Interviewer: The target is a COP9 signalosome complex subunit 3 N-terminal helical repeats domain-containing protein, with this sequence: MFAVISVCKRLKDQVMQLQLPIQGVAPLRTAVRKLQSSSEHLTSLHSDFLLLCLLSKCYKTGLSILEEDIYEVDQPKELFLYCYYGGMINIGLKRFRKALEFLHNVVTAPMTNLNAIAIEAYKKYILVSLIHNGQRIF

The starting design is a 71-residue minibinder: GKVYILAADFADLQIDRFIEKVKKGEKVDPEDILKEVVRELAGGAELVILYPDPENPDEYIIDYISLEDLN

How does it sit?

Designer: Its first helix rests Ile15 on the target's Lys123, Phe18 on Ala118 and Tyr122, and Ile19 on Ile119. In its second helix, Pro30 meets His104, Tyr122 and Tyr125, while Ile33 touches Tyr122. Tyr51, on a binder strand, lies against Ile137 and Phe138. Residues numbered above 100 always belong to the target. All structures and binding effects here are computed predictions, not measurements.

Interviewer: One mutant combines I15L, I19L, V28I and D69E. The isoleucines touch target Lys123 and Ile119, Val28 grazes Val107, Thr108 and Tyr122, and Asp69 has no lasting contact. What happens?

Designer: Predicted binding is weaker, with no reliable placement on the target. Leucine branches differently from isoleucine and may fit less well, but no edit is tested alone. The starting design stays.

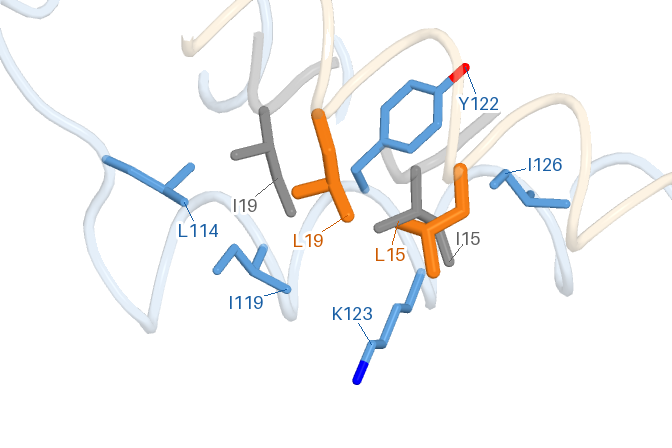
I15L and I19L near Ile119 and Lys123, with old side chains gray, new ones orange and target residues blue. Only one of the repeated predictions is pictured each time, with dashes for its possible hydrogen bonds; the discussion ignores those that don't recur across predictions.

Interviewer: What about E31D and L47D? Neither Glu31, in the second helix, nor Leu47, in the second strand, holds a steady contact.

Designer: The pair is predicted to be helpful and becomes the best design so far. The binder shifts: Asp31 brushes Tyr125 and Arg136, Asp47 makes a backbone hydrogen bond with Phe138, and binder Leu34, Lys35 and Val38 settle against that phenylalanine. The gain probably reflects better engagement of the target's strand, though either edit could drive it.

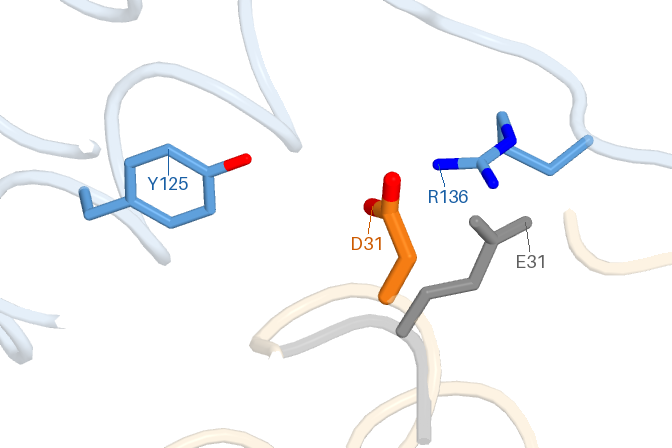
E31D beside target Tyr125 and Arg136.

Interviewer: On that design, take F18N and L50E. Phe18 contacts Ala118 and Tyr122. Leu50 lies against Arg136 and Phe138, with a backbone hydrogen bond to the arginine.

Designer: Predicted binding is much weaker, and no dependable pose emerges. Both edits put polar groups where hydrophobic side chains were packed, which probably costs more than a nearby arginine can repay.

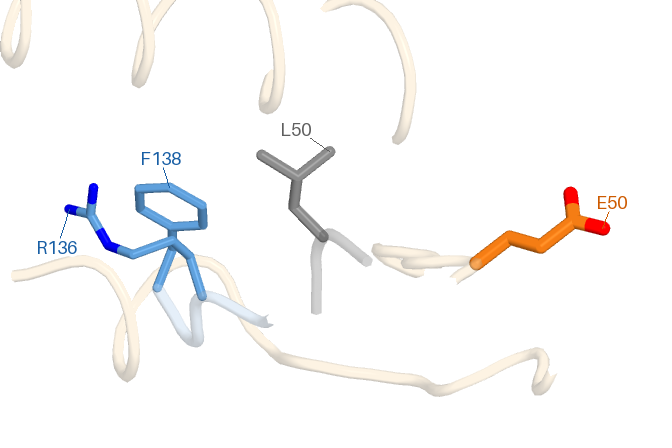
L50E near target Arg136 and Phe138, overlaid on the earlier pose.

Interviewer: And F10W, A11L, V22I and I33R? Along the first helix, Phe10 touches Leu130, Ala11 touches Ile126, and Val22 meets Met111 and Leu114. Ile33 now just skims Tyr122.

Designer: That set is predicted to be very harmful, leaving the binder's position uncertain. Arginine may be hard to accommodate in place of a hydrophobic helix residue, but the other edits all add bulk and could contribute.

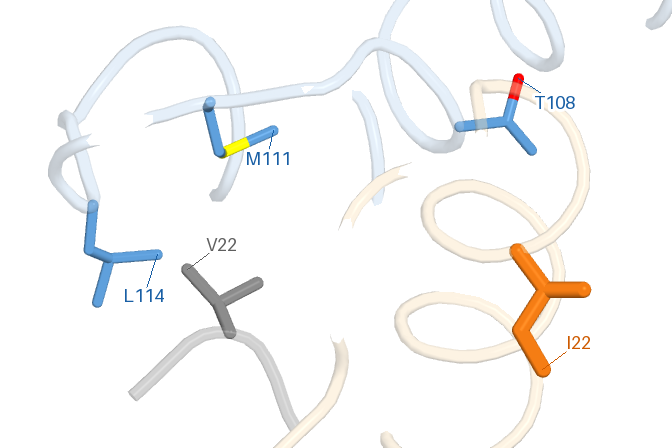
V22I near target Met111 and Leu114, overlaid on the earlier pose.

Interviewer: How do F18Y and Y60A fare? Phe18 sits on Ala118 and Tyr122, and Tyr60, in the third strand, on Leu130.

Designer: Binding is predicted to weaken. Tyr18 keeps those partners and adds Val107, but Ala60 loses Leu130 and the binder moves. The backbone bonds from Val48 to Phe138 and Leu50 to Arg136 disappear, as does Ile49's contact with Gln135. Losing that strand pairing plausibly outweighs the added contact.

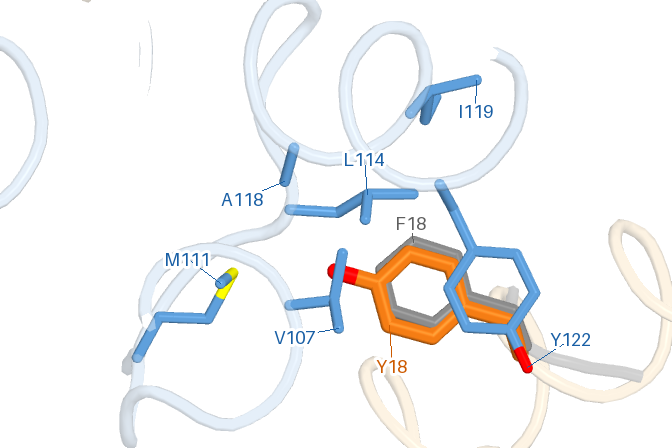
F18Y among target Val107, Ala118 and Tyr122.

Interviewer: Consider Q14V with P30V. Gln14 leans on Ile126, while Pro30 nestles among His104, Val107, Tyr122 and Tyr125.

Designer: The prediction is far weaker binding, without a credible pose. Proline's compact ring may suit that aromatic niche and the start of the binder's helix, although the glutamine change could matter too.

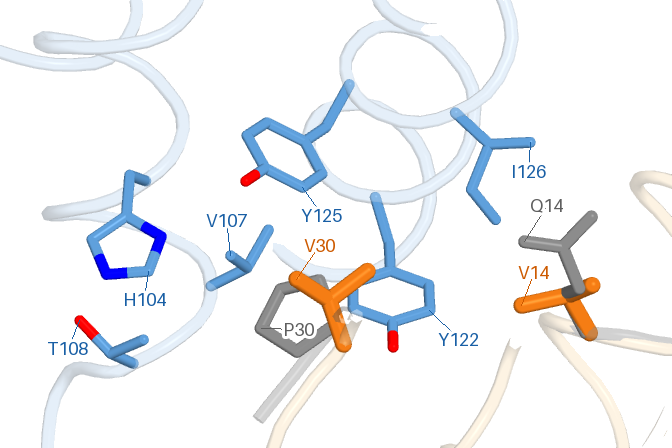
P30V and Q14V near target His104, Tyr122, Tyr125 and Ile126.

Interviewer: What of K35R, D47N, L50H and Y51I? Lys35 touches Phe138, and Asp47 bonds to its backbone. Leu50 holds Arg136 and Phe138, and Tyr51 rests on Gln135.

Designer: Together they are predicted to be very harmful, and the complex cannot be modeled reliably. All lie around the target's strand. Histidine may be a poor substitute for leucine's nonpolar surface, but the edits cannot be separated.

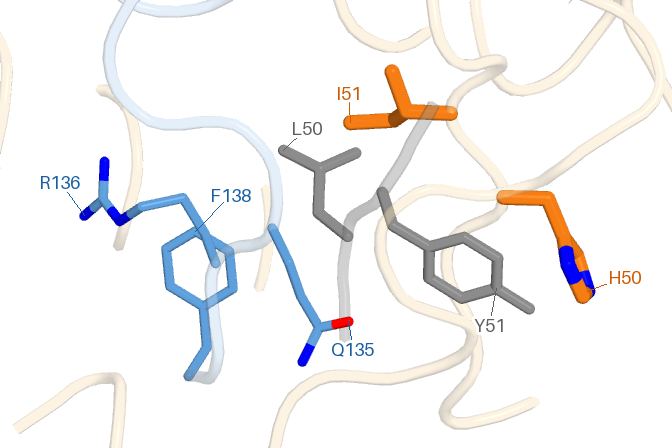
L50H and Y51I near target Gln135, Arg136 and Phe138, overlaid on the earlier pose.

Interviewer: Suppose the edits are P30I and V48I. Pro30 occupies its niche by Tyr122 and Tyr125, and Val48 bonds to the backbone of Phe138.

Designer: Predicted binding is far weaker, with no settled arrangement. Valine and isoleucine at position 30 both accompany large losses, suggesting that hydrophobicity alone cannot replace proline's shape. Each comes with another edit, however.

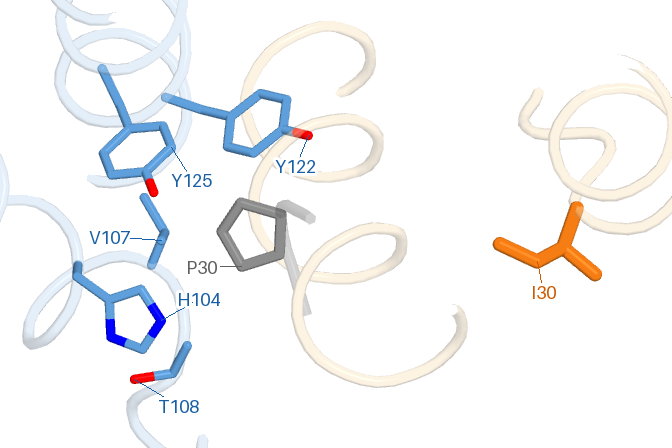
P30I near target His104, Tyr122 and Tyr125, overlaid on the earlier pose.

Interviewer: Then Q14H, V48A, I49F and Y60M? Gln14 touches Ile126, Val48 pairs with Phe138, Ile49 contacts Gln135 and Ile137, and Tyr60 meets Leu130.

Designer: This mutant is predicted to bind much more weakly and has no trustworthy pose. Alanine can still make backbone bonds, but it favors strands less than valine does, so the pairing edge may loosen. That is only one possible cause.

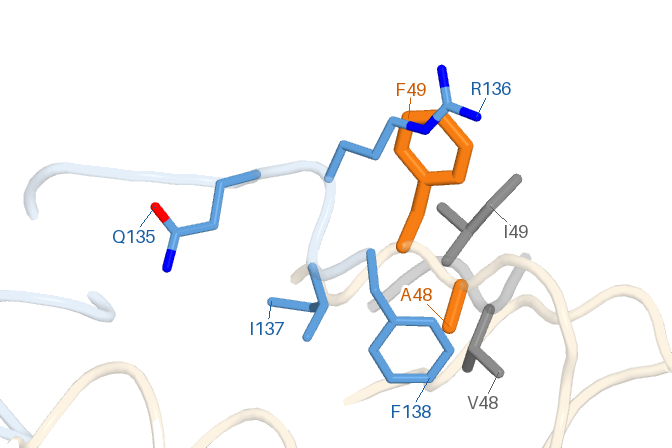
V48A and I49F along target Gln135 to Phe138.

Interviewer: How about V28L, I33M, L34I and Y51N? Val28 lightly touches Val107 and Thr108, and Ile33 grazes Tyr122. Leu34 rests on Phe138 and Tyr51 on Gln135.

Designer: The combination is predicted to be very harmful, with no clear docking position. The old contacts do not single out a cause.

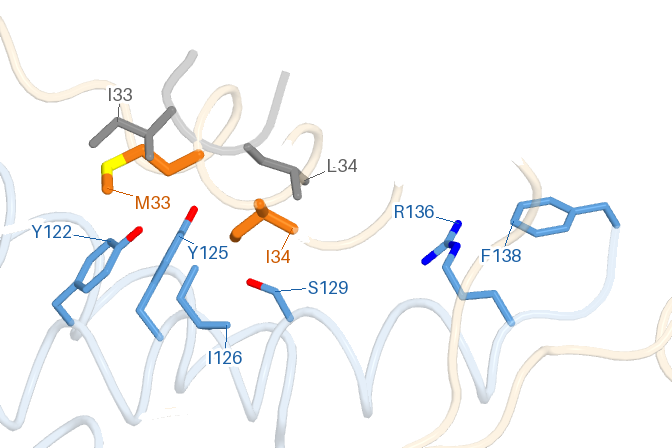
L34I and I33M near target Tyr122, Tyr125 and Phe138.

Interviewer: Take A11M and I15V, both in the first helix. Ala11 touches Ile126, and Ile15 touches Lys123.

Designer: Predicted binding is stronger, making this the best design so far. Met11 reaches Lys123, Ile126 and Leu127, while Val15 keeps Lys123 and adds Tyr122. Binder Gln14 also gains Tyr122, and Val48 packs against Phe138. Flexible methionine may fill spare room while the smaller valine lets the helix settle.

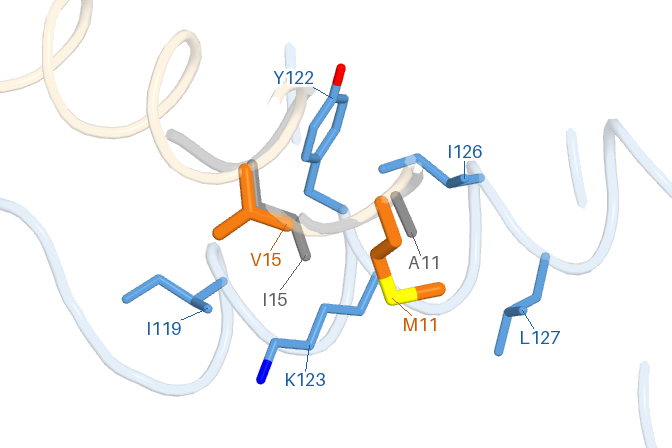
I15V and A11M beside target Tyr122, Lys123, Ile126 and Leu127.

Interviewer: With those carried forward, what do L34I, K35A, I49K and D53N do? Leu34 and Lys35 contact Phe138, Ile49 contacts Gln135 and Ile137, and Asp53 has no steady partner.

Designer: They give much stronger predicted binding and a new best design so far. Ile34 spans Tyr122, Tyr125, Ile126 and Phe138, and Ala35 retains Phe138. Lys49 only skims the target's strand, and Asn53 stays free. Gln14 gains a hydrogen bond to Tyr122, Val15 trades Tyr122 for Ile119, and Phe18 adds Val107, though Val48 loses its packing on Phe138. Ile34 may help by bridging the target's helix and strand, but L34I also appears in an earlier large loss, so its context matters.

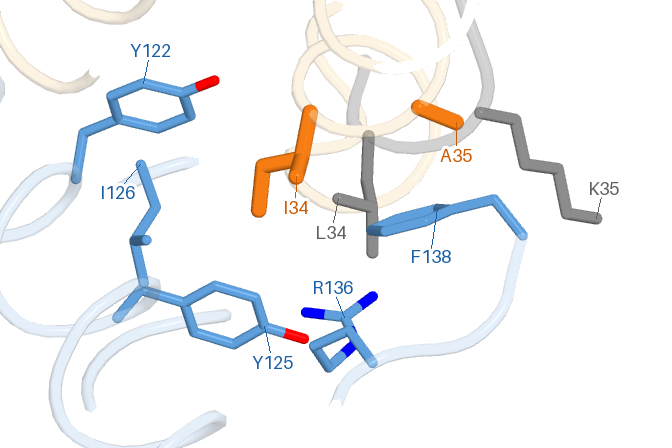
L34I and K35A among target Tyr122, Tyr125, Ile126 and Phe138.

Interviewer: From there, what about D47A and L50K? Asp47 bonds to the backbone of Phe138. Leu50 bonds to that of Arg136 and lies against Leu130 and Phe138.

Designer: The pair is predicted to be very harmful, and the pose becomes unreliable. Like glutamate and histidine, lysine brings polarity to position 50, which seems to need a nonpolar side chain. D47A may contribute as well.

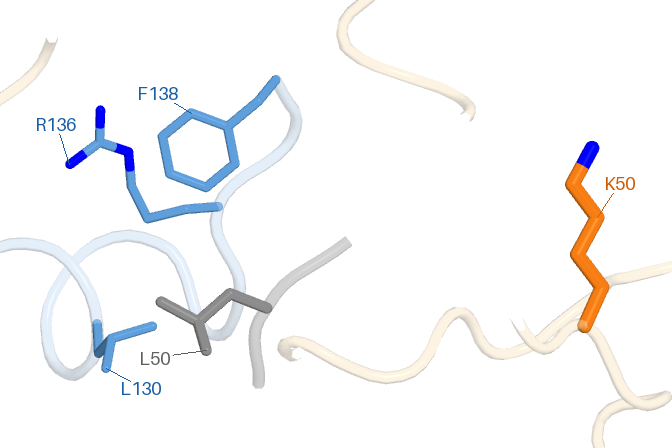
L50K near target Leu130, Arg136 and Phe138, overlaid on the earlier pose.

Interviewer: And F10K with V15F? Phe10 now grazes Ile126, while Val15 sits against Ile119 and Lys123.

Designer: Much weaker binding is predicted, with no convincing placement. Phenylalanine may crowd position 15, consistent with valine appearing in a gain and leucine in a loss. The new charge at position 10 is another suspect.

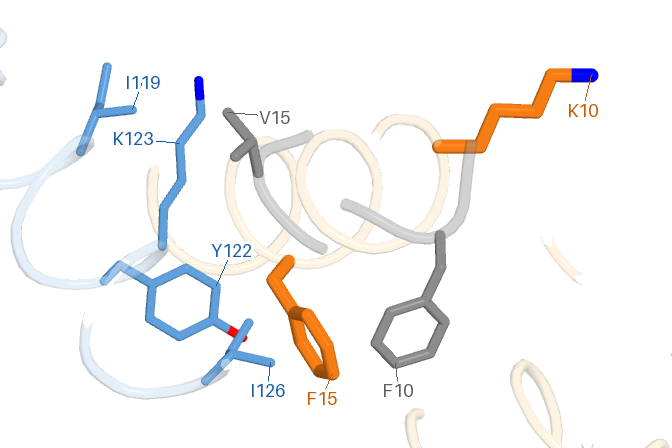
V15F and F10K near target Ile119, Lys123 and Ile126, overlaid on the earlier pose.

Interviewer: Consider F10L, V22F, V28F and A35I. Phe10 brushes Ile126, Val22 touches Leu114, Val28 skims Val107 and Thr108, and Ala35 meets Phe138.

Designer: Predicted binding is far weaker. Phe22 reaches Met111, Asn113 and Leu114, and Ile35 keeps Phe138, but Leu10 and Phe28 hold no steady contact. Phe18 swaps Ala118 for Leu114, and Pro30 adds Thr108. Gln14 loses its hydrogen bond to Tyr122, and Val15 loses Ile119. Extra bulk at the rim may disturb the central fit.

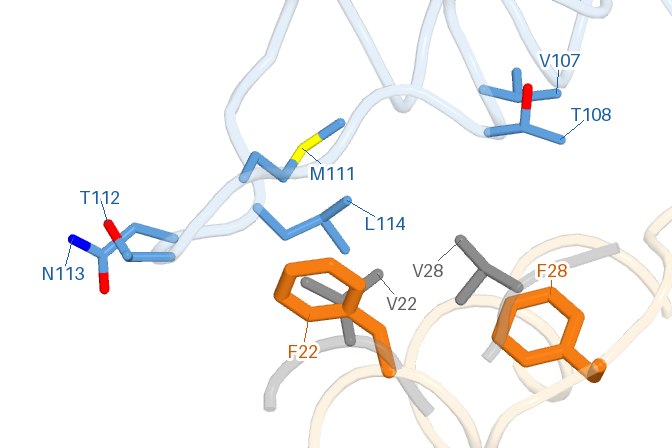
V22F and V28F near target Val107, Thr108, Met111 and Leu114.

Interviewer: What about M11I, F18Y, D31K and L50S? Met11 touches Lys123, Ile126 and Leu127, and Phe18 touches Val107, Ala118, Ile119 and Tyr122. Asp31 now hydrogen-bonds to Tyr125 and forms a salt bridge with Arg136. Leu50 holds Leu130, Arg136 and Phe138.

Designer: These edits are predicted to be very harmful, leaving no dependable complex. Lys31 would face a like charge in Arg136, and serine would remove most of Leu50's hydrophobic surface. Both are plausible causes, though neither is isolated.

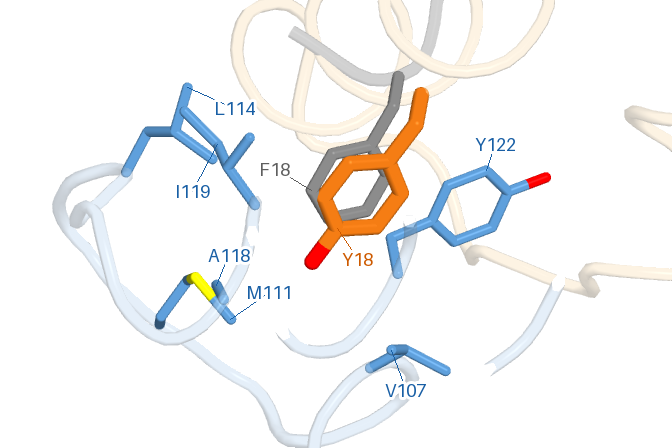
F18Y near target Val107, Ala118, Ile119 and Tyr122.

Interviewer: How do F18L and Y51F compare? Phe18 occupies the patch around Ala118 and Tyr122, and Tyr51 rests on Gln135.

Designer: They are predicted to be harmless, with binding about unchanged, so the best design so far stays. Leu18 touches Leu114 and Tyr122, and Phe51 keeps Gln135. Met11 gains Tyr122, while Gln14 loses Ile126, Ile19 loses Ile119 and Ile34 loses Tyr122. Leucine apparently supplies enough nonpolar surface, and Tyr51's hydroxyl seems dispensable in this pairing.

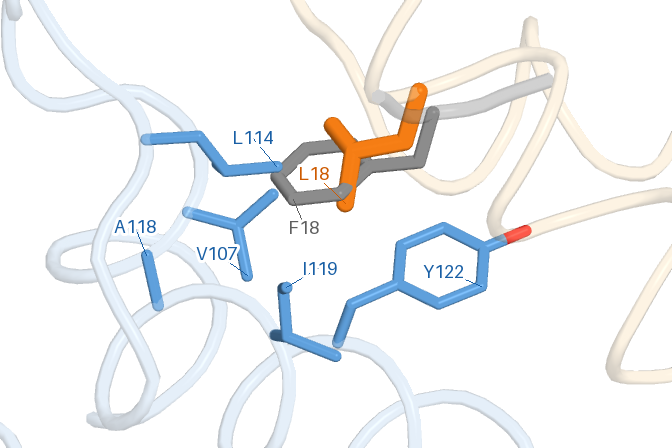
F18L among target Leu114, Ala118 and Tyr122.

Interviewer: Which design comes out best overall?

Designer: The one carrying A11M, I15V, E31D, L34I, K35A, L47D, I49K and D53N. Its modeled interface is confident, and its predicted binding is far stronger than at the start. Its sequence is: GKVYILAADFMDLQVDRFIEKVKKGEKVDPDDIIAEVVRELAGGAEDVKLYPNPENPDEYIIDYISLEDLN

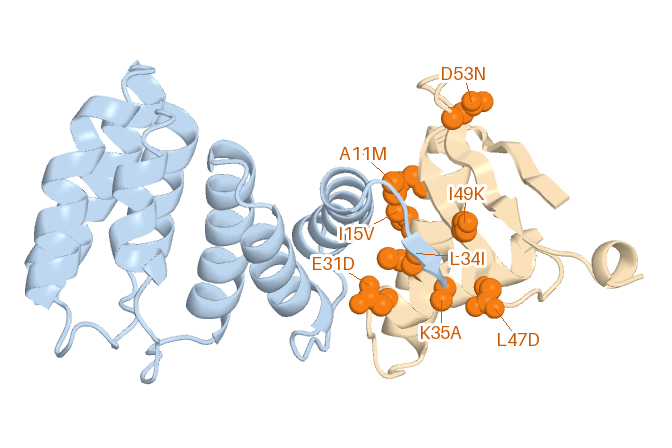
The final complex, with the target pale blue, the binder pale orange and side chains that differ from the start as orange spheres.

Interviewer: What does this target want from a binder?

Designer: The predictions favor covering the target's helices around Tyr122 while pairing with its strand at Arg136 and Phe138. On the binder's first helix, that means a long, flexible hydrophobe at 11, glutamine at 14 to bond with Tyr122, a small hydrophobe at 15, and phenylalanine or leucine at 18. On the second, they favor proline at 30, aspartate at 31 facing Tyr125 and Arg136, and isoleucine at 34 beside a small residue at 35. Asp47, Val48 and Leu50 supply the backbone pairing, with Leu50 and Tyr60 covering target Leu130.

They disfavor polar side chains at 18 and 50, replacing Pro30, positive charge at 31, and bulky rings at 15, 22 and 28. Because every mutant combines edits, these preferences are inferences from groups of changes.